# Replacements in a nanobody directed at MerD

The target is the transcriptional regulator MerD from a mine drainage metagenome, possibly a single domain of it: MSDPSRYTISQVARTARVISQARAYRVMELVRPCAVTAAGYQFFDDIGVERVCFIAVATRAGLPLVDLAKLLSSLDQGHSEEFQEACLQLHQRLKERRRSLTHFRRLLNRICTNAGMQSGPGITP

The starting nanobody, numbered sequentially rather than by an antibody scheme: QVQLVESGGGLVQAEGSLRLSCLVSGDVSDILLMGWYRQAPGKQREFVARIFFDDDTNYADSVRGRFTISKDNSKKTLYLQMGSLQPEDTAVYYCRLFDGRWYWGQGTQVTVSS

Computed backbone of the complex, before any changes:
């Protein structure tokens, strides 16, 4: 009894450009199926597609799956205080990562400039 | 703002063919999935076909073998080639797109007469 308007696990993972099965498996642990057959096959809906995409974007941004799991679990359970705290923690992590990326970009630009003039001594603060 | 505009619908005799197009305009991100849905009078909207960014496709059983979905990324256009049309295929056909968010087109009427 499959609904062709729904998605298999591999189709959902494909919409988030999750190529390796190992990576897809970890991501899909955070996505609830909308139907499960008697044989145990899982199907997903549009909400599942959106969630996988959200998780994939966040992990590409460097956020750990454990933090995303906390956010998504609190959302699913309707625990508004826990959800708001998880949101604030993720925002703080993004701010810290942005600062780190900005700092590294400045160091990289300096290295590239020194190499363009002559062989430089290395990385300097 | 993203817009999906369907075209190519119309009146066709049974066993005939039509080709639907869906032009994507506006500021879309990375297009991950496109598809066609249809809604006959008095019925719920149903899935027809979808195509993923890597050209993998999926069809409803009722259209498999008769319809072909395709896309042209350079033209930002989705197509549905419909062959062996039957009166049961009469519906408003809707384009759908996912780029991290879902979008619907306005629909185009396909009418198949006996």
């Amino acid at each position: 009894m499959s609904d062709p308007s729904r998605y298999t696990i591999s189709q959902v993972a494909r919409t988030a450009r999750v190529i390796s099965q190992a990576r897809a498996y970890r991501v899909m642990e955070l996505v609830r199926p909308c139907a499960v057959t008697a044989a145990g096959y899982q199907f997903f809906d549009d909400i599942g597609v959106e969630r996988v995409c959200f998780i994939a974007v966040a992990t590409r941004a460097g956020l750990p799956l454990v933090d995303l799991a906390k956010l998504l679990s609190s959302l699913d359970q309707g625990h508004s205080e826990e959800f708001q705290e998880a949101c604030l923690q993720l925002h703080q992590r993004l701010k810290e990562r942005r600062r780190s990326l900005t700092h590294f970009r400045r160091l990289l630009n300096r290295i590239c400039t020194n190499a363009g003039m002559q062989s430089g001594p290395g990385i300097t603060p | 703002q993203v817009q999906l505009v369907e075209s190519g619908g119309g009146l066709v005799q049974a066993e005939g063919s039509l080709r639907l197009s869906c032009l994507v305009s506006g500021d879309v991100s990375d297009i991950l999935l496109m598809g066609w849905y249809r809604q006959a009078p008095g019925k719920q909207r149903e899935f027809v076909a979808r195509i993923f960014f890597d050209d993998d496709t999926n069809y409803a059983d009722s259209v498999r073998g008769r319809f072909t979905i395709s896309k042209d990324n350079s033209k930002k256009t989705l197509y549905l080639q419909m062959g062996s049309l039957q009166p049961e295929d009469t519906a408003v056909y809707y384009c759908r797109l996912f780029d991290g968010r879902w979008y619907w087109g306005q629909g185009t009427q396909v009418t198949v007469s006996s």

All structures and effects on binding described here are computed predictions, not laboratory measurements.

1. With R50D, the binder is predicted to bind the target less avidly. In the parent, meaning the best design so far, Arg50 of CDR2 hydrogen-bonds to the backbone of target Ser5 and Arg6 and lies against Tyr7. The variant has no reliable placement on the target. Aspartate is short and cannot donate hydrogen bonds as arginine does, which probably explains the loss. Arg50 stays.

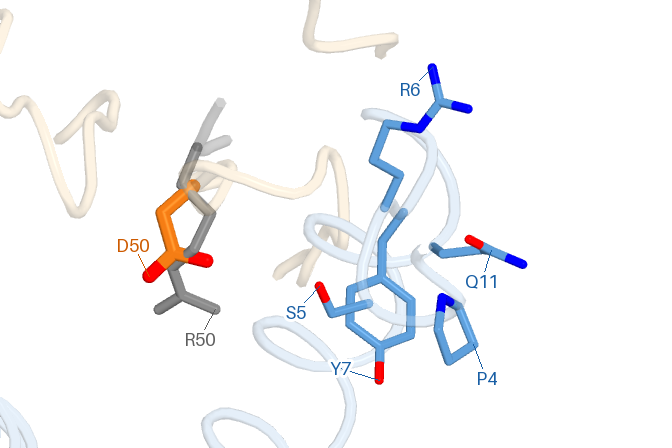
R50D near target Ser5, Arg6 and Tyr7, with the old side chain in gray, the new one in orange and target residues in blue. These views use one predicted model apiece and draw its polar contacts as dashes; a bond that most other predictions lack is treated as absent in the text.

2. The L33F and D56V variant's predicted engagement with the target fades. The parent's Leu33, in CDR1, touches target Tyr7, while its Asp56, in CDR2, forms a salt bridge with target Arg14. No dependable pose emerges, and this pair alone cannot show whether the added bulk or the missing charge is responsible. The parent is unchanged.

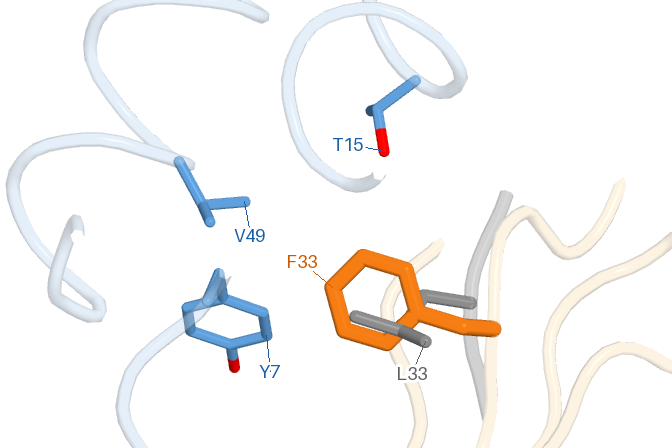
L33F shown with target Tyr7, Thr15 and Val49.

3. If D56V and N58E are introduced in CDR2, the predicted verdict for binding is improvement. Binder Val56 gives up the salt bridge but still rests against target Arg14. Binder Asn58 only grazes target Pro4 and Gln11, whereas the longer Glu58 hydrogen-bonds to Gln11. Elsewhere, binder Tyr37 gains contact with target Pro4, and binder Trp102 gains a hydrogen bond to the backbone of target Asp46. Neither replacement can take sole credit, but the salt bridge is evidently dispensable in this combination. Both enter the new parent.

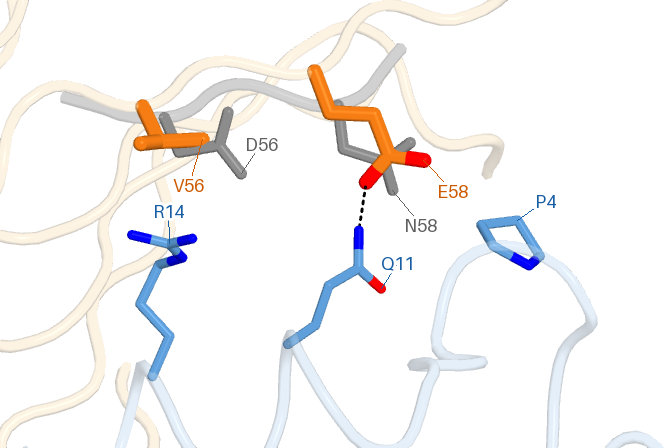
D56V and N58E shown with target Pro4, Gln11 and Arg14.

4. With L32F, the binder is expected to bind far less avidly. The parent's Leu32, in CDR1, sits against target Thr15 and Arg17, while the variant cannot be placed with confidence. A rigid ring may be harder to accommodate in this particular parent, though the contacts do not establish why. Leu32 is retained.

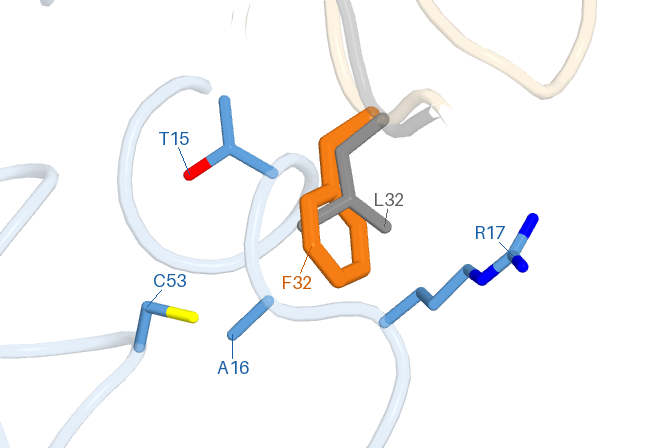
L32F beside target Thr15, Ala16, Arg17 and Cys53.

5. The W102F variant's modelled engagement falls sharply. Binder Trp102, in CDR3, spans target Tyr7, Asp46, Val49 and Glu50 and hydrogen-bonds to the Asp46 backbone. Phenylalanine has a smaller face and lacks the indole NH donor, which plausibly explains why no convincing complex appears. The parent keeps Trp102.

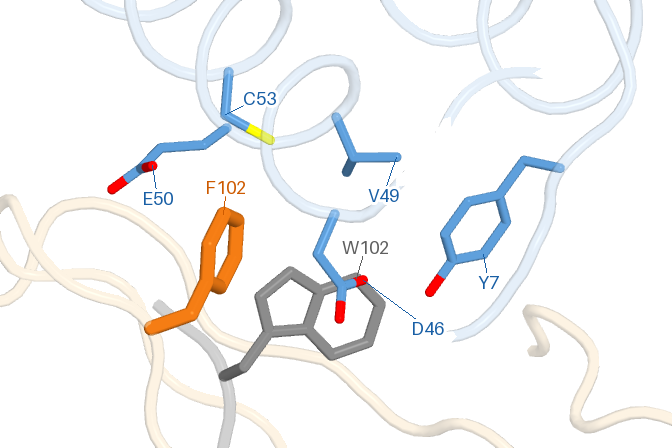
W102F among target Tyr7, Asp46, Val49 and Glu50.

6. If F52Y is introduced, the computed verdict is better binding. In CDR2, Phe52 contacts target Gln11, Arg14 and Thr15, and Tyr52 keeps the last two. The binder also loses Leu32's contact with target Thr15, Leu33's contact with target Tyr7, and a hydrogen bond from Arg50 to the target's Pro4 backbone. A hydroxyl may suit this polar helix surface, but the contacts do not explain the gain. Tyr52 joins the parent.

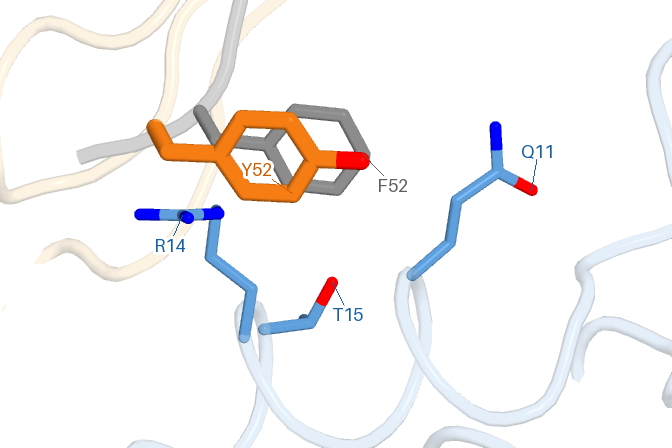
F52Y beside target Gln11, Arg14 and Thr15.

7. With W102F on this updated parent, the binder is predicted to hold the target much less tightly. It adopts a different pose, in which Phe102 touches only target Glu50. The tryptophan's contacts with target Tyr7, Asp46 and Val49 are gone, as is its backbone hydrogen bond, suggesting that aromatic character alone is insufficient here. The replacement is dropped.

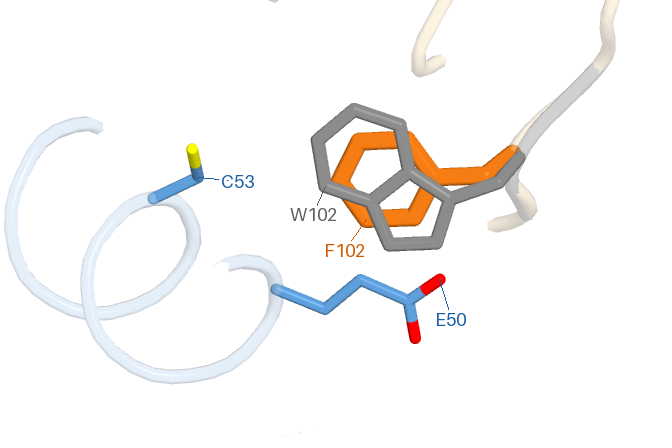
W102F with target Glu50 and Cys53, the old binder superimposed on the new pose.

8. The F53Y and F98Y variant's engagement is expected to fade greatly. Binder Phe53, in CDR2, lies against target Arg14 and Arg17, and binder Phe98, in CDR3, contacts target Thr15, Val49, Glu50 and Cys53. Adding both hydroxyls leaves the pose uncertain. Burying a polar group near target Val49 and Cys53 could be costly, but the two effects cannot be separated. Neither replacement is kept.

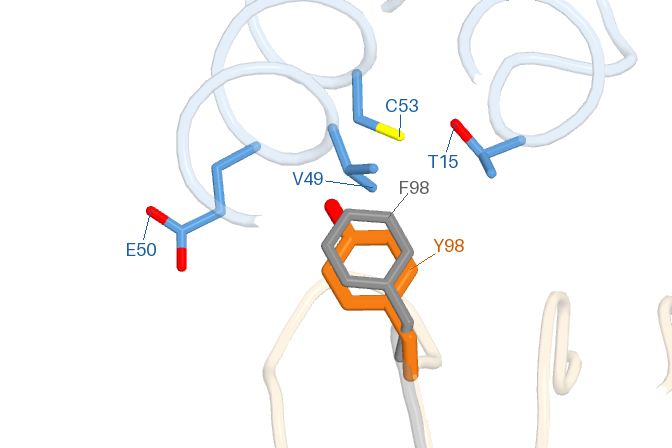
F98Y among target Thr15, Val49, Glu50 and Cys53.

9. If W102M is introduced, the prediction is severe impairment of binding. Methionine is hydrophobic and flexible, but offers neither the broad ring that the parent lays across target Tyr7, Asp46, Val49 and Glu50 nor a side-chain donor for the Asp46 backbone. No trustworthy pose results. As with phenylalanine, lost shape, lost hydrogen bonding or both may be responsible, and Trp102 stays.

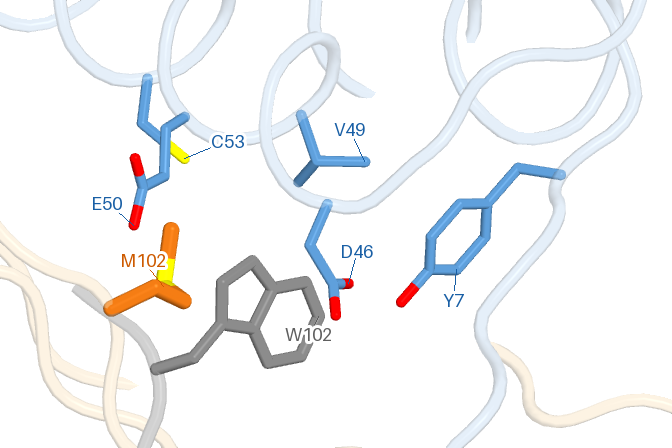
W102M shown with target Tyr7, Asp46, Val49 and Glu50.

10. With L32F on the current parent, the binder is predicted to bind about as before. Binder Leu32 now touches only target Arg17, and Phe32 adds target Thr15 without a clear benefit. Only F52Y distinguishes this sequence from variant 4, so tolerance for the ring appears to depend on binder position 52. The parent remains as it is.

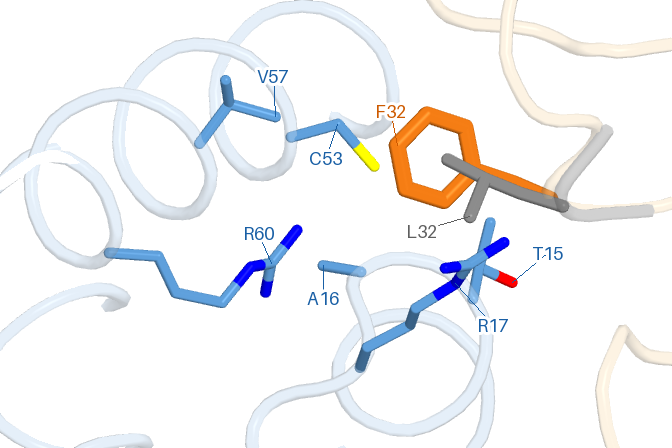
L32F shown with target Thr15, Arg17, Cys53 and Val57.

11. The F98R variant's computed engagement drops steeply. Arginine might seem a good partner for target Glu50, but binder Phe98 also covers target Thr15, Val49 and Cys53, and the variant finds no well-defined position. This patch probably favors a nonpolar ring over a charged group that is costly to bury. Phe98 is retained.

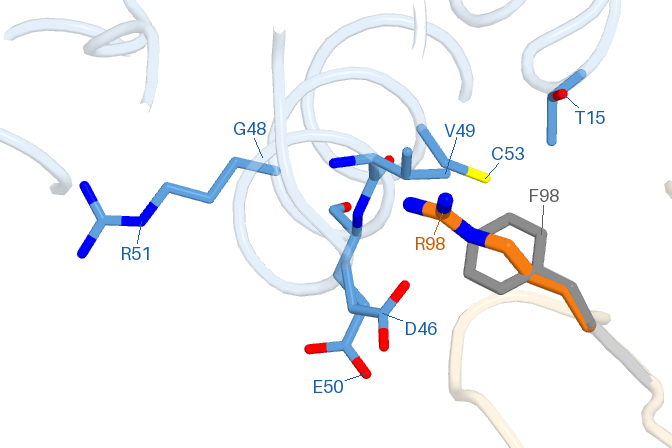
F98R, overlaid on the earlier design's pose, with target Thr15, Asp46, Val49, Glu50 and Cys53.

12. If L32E is introduced, the expected result is impaired binding. Despite the opposite charges, binder Glu32 forms no salt bridge with target Arg17. It loses the leucine's contact with that residue and touches target Thr15 instead, perhaps leaving its carboxylate without a good partner. Leu32 stays.

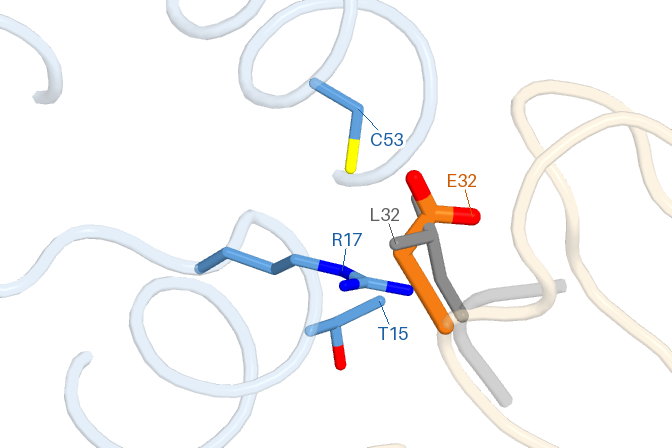
L32E near target Thr15, Arg17 and Cys53.

13. With F53S, the binder is predicted to bind more avidly. Where the parent's Phe53 leans on target Arg14 and Arg17, the small Ser53 hydrogen-bonds to Arg17, and neighboring binder Asp54 gains packing against Arg14. A compact polar side chain seems to suit these arginines better than a bulky ring, and may let CDR2 settle closer. Ser53 is carried forward.

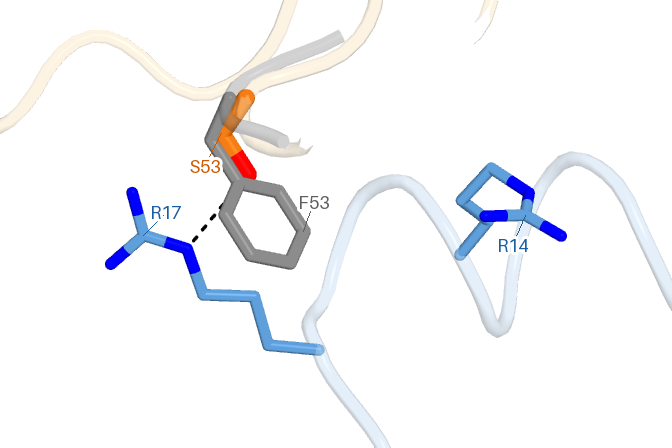
F53S beside target Arg14 and Arg17.

14. The L32F and D99S variant's predicted engagement weakens greatly. Binder position 32 trades target Arg17 for Thr15, Ala16 and Cys53. Binder Phe98 loses target Thr15, while binder Tyr37 gains a hydrogen bond to the target's Pro4 backbone. Position 99, in CDR3, makes no consistent target contact as either aspartate or serine, but that does not clear it of blame. Neither replacement is adopted.

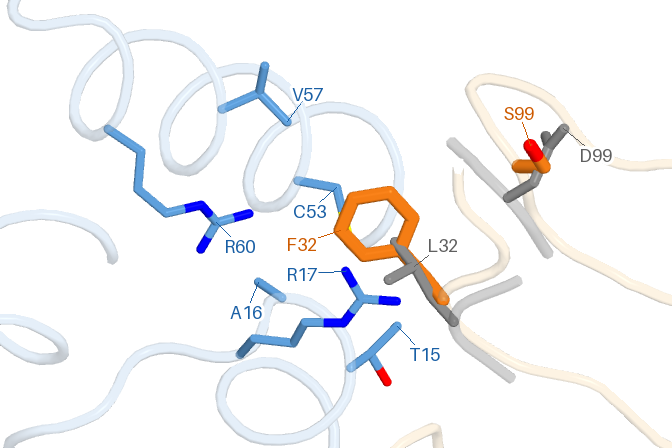
L32F and D99S shown with target Thr15, Ala16, Arg17 and Cys53.

15. If L32F and L33W are introduced in CDR1, the modelled verdict is impairment. Binder position 32 shifts from target Arg17 to Ile19, Cys53 and Val57, and position 33 from target Thr15 to Tyr7. Binder Phe47 gains packing and a backbone hydrogen bond with target Ser2, and binder Asp54 reaches target Val18. However, target Arg17 loses its salt bridge with binder Asp30 and its hydrogen bond with binder Ser53, and binder Tyr37 no longer hydrogen-bonds to target Tyr7. The new contacts apparently fail to repay these polar losses, and the parent stands.

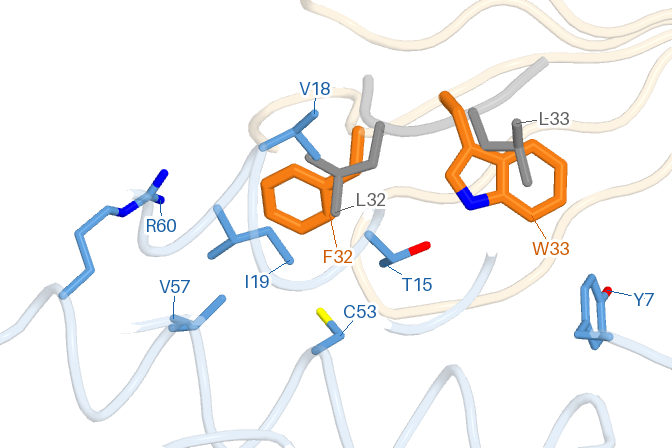
L32F and L33W among target Tyr7, Thr15, Ile19, Cys53 and Val57.

16. With D99S alone, the binder is expected to bind far less avidly. Binder Asp99 has no persistent contact with the target, yet replacing it leaves no credible pose, so direct contacts cannot explain the result. It may help shape CDR3, which carries Phe98 and Trp102. This replacement could also account for the loss in variant 14. Asp99 stays.

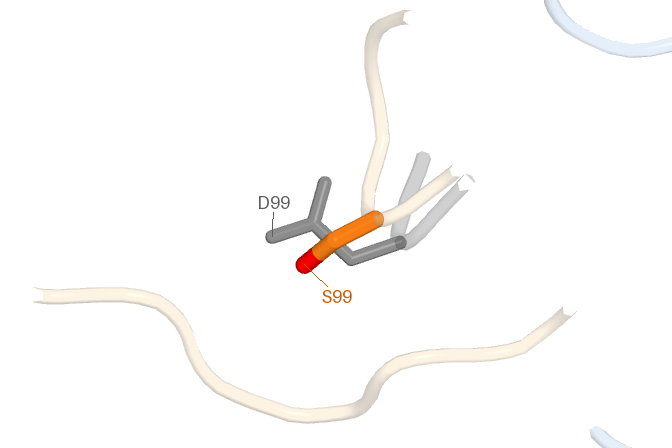
D99S, with no target residue near enough to be drawn.

The best design overall is variant 13, which carries F52Y, F53S, D56V and N58E. It is predicted to bind far better than the starting nanobody, with moderate confidence in the modelled interface.

Its sequence is: QVQLVESGGGLVQAEGSLRLSCLVSGDVSDILLMGWYRQAPGKQREFVARIYSDDVTEYADSVRGRFTISKDNSKKTLYLQMGSLQPEDTAVYYCRLFDGRWYWGQGTQVTVSS

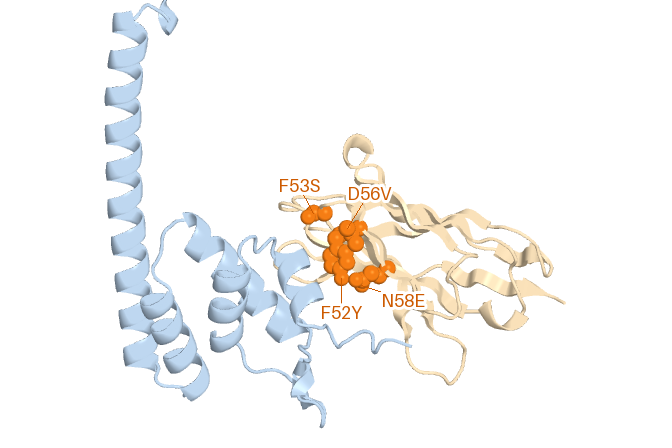
The whole final complex, with the target in pale blue, the binder in pale orange and side chains that differ from the start as orange spheres.

Against this target, the predictions favor aromatic CDR3 residues on the helix bearing target Asp46, Val49, Glu50 and Cys53: a nonpolar Phe98, and a Trp102 that both packs and hydrogen-bonds. Binder Arg96, never varied, adds a salt bridge to target Asp46, while binder Tyr37, Phe47 and Arg50 cover the target loop containing Pro4 and Tyr7.

Around target Arg14 and Arg17, the predictions favor mostly polar partners. Binder Asp30 and Asp54 supply salt bridges and a small Ser53 supplies a hydrogen bond, with Leu32, Tyr52 and Val56 providing packing. Binder Glu58, favored together with Val56, reaches target Gln11.

On the binder, the predictions argue against an acid at 32 or 50, arginine at 98, and smaller hydrophobic residues at 102. Larger aromatics in CDR1 bring no predicted gain in any combination tried, and Asp99 is best kept even though it makes no steady contact with the target.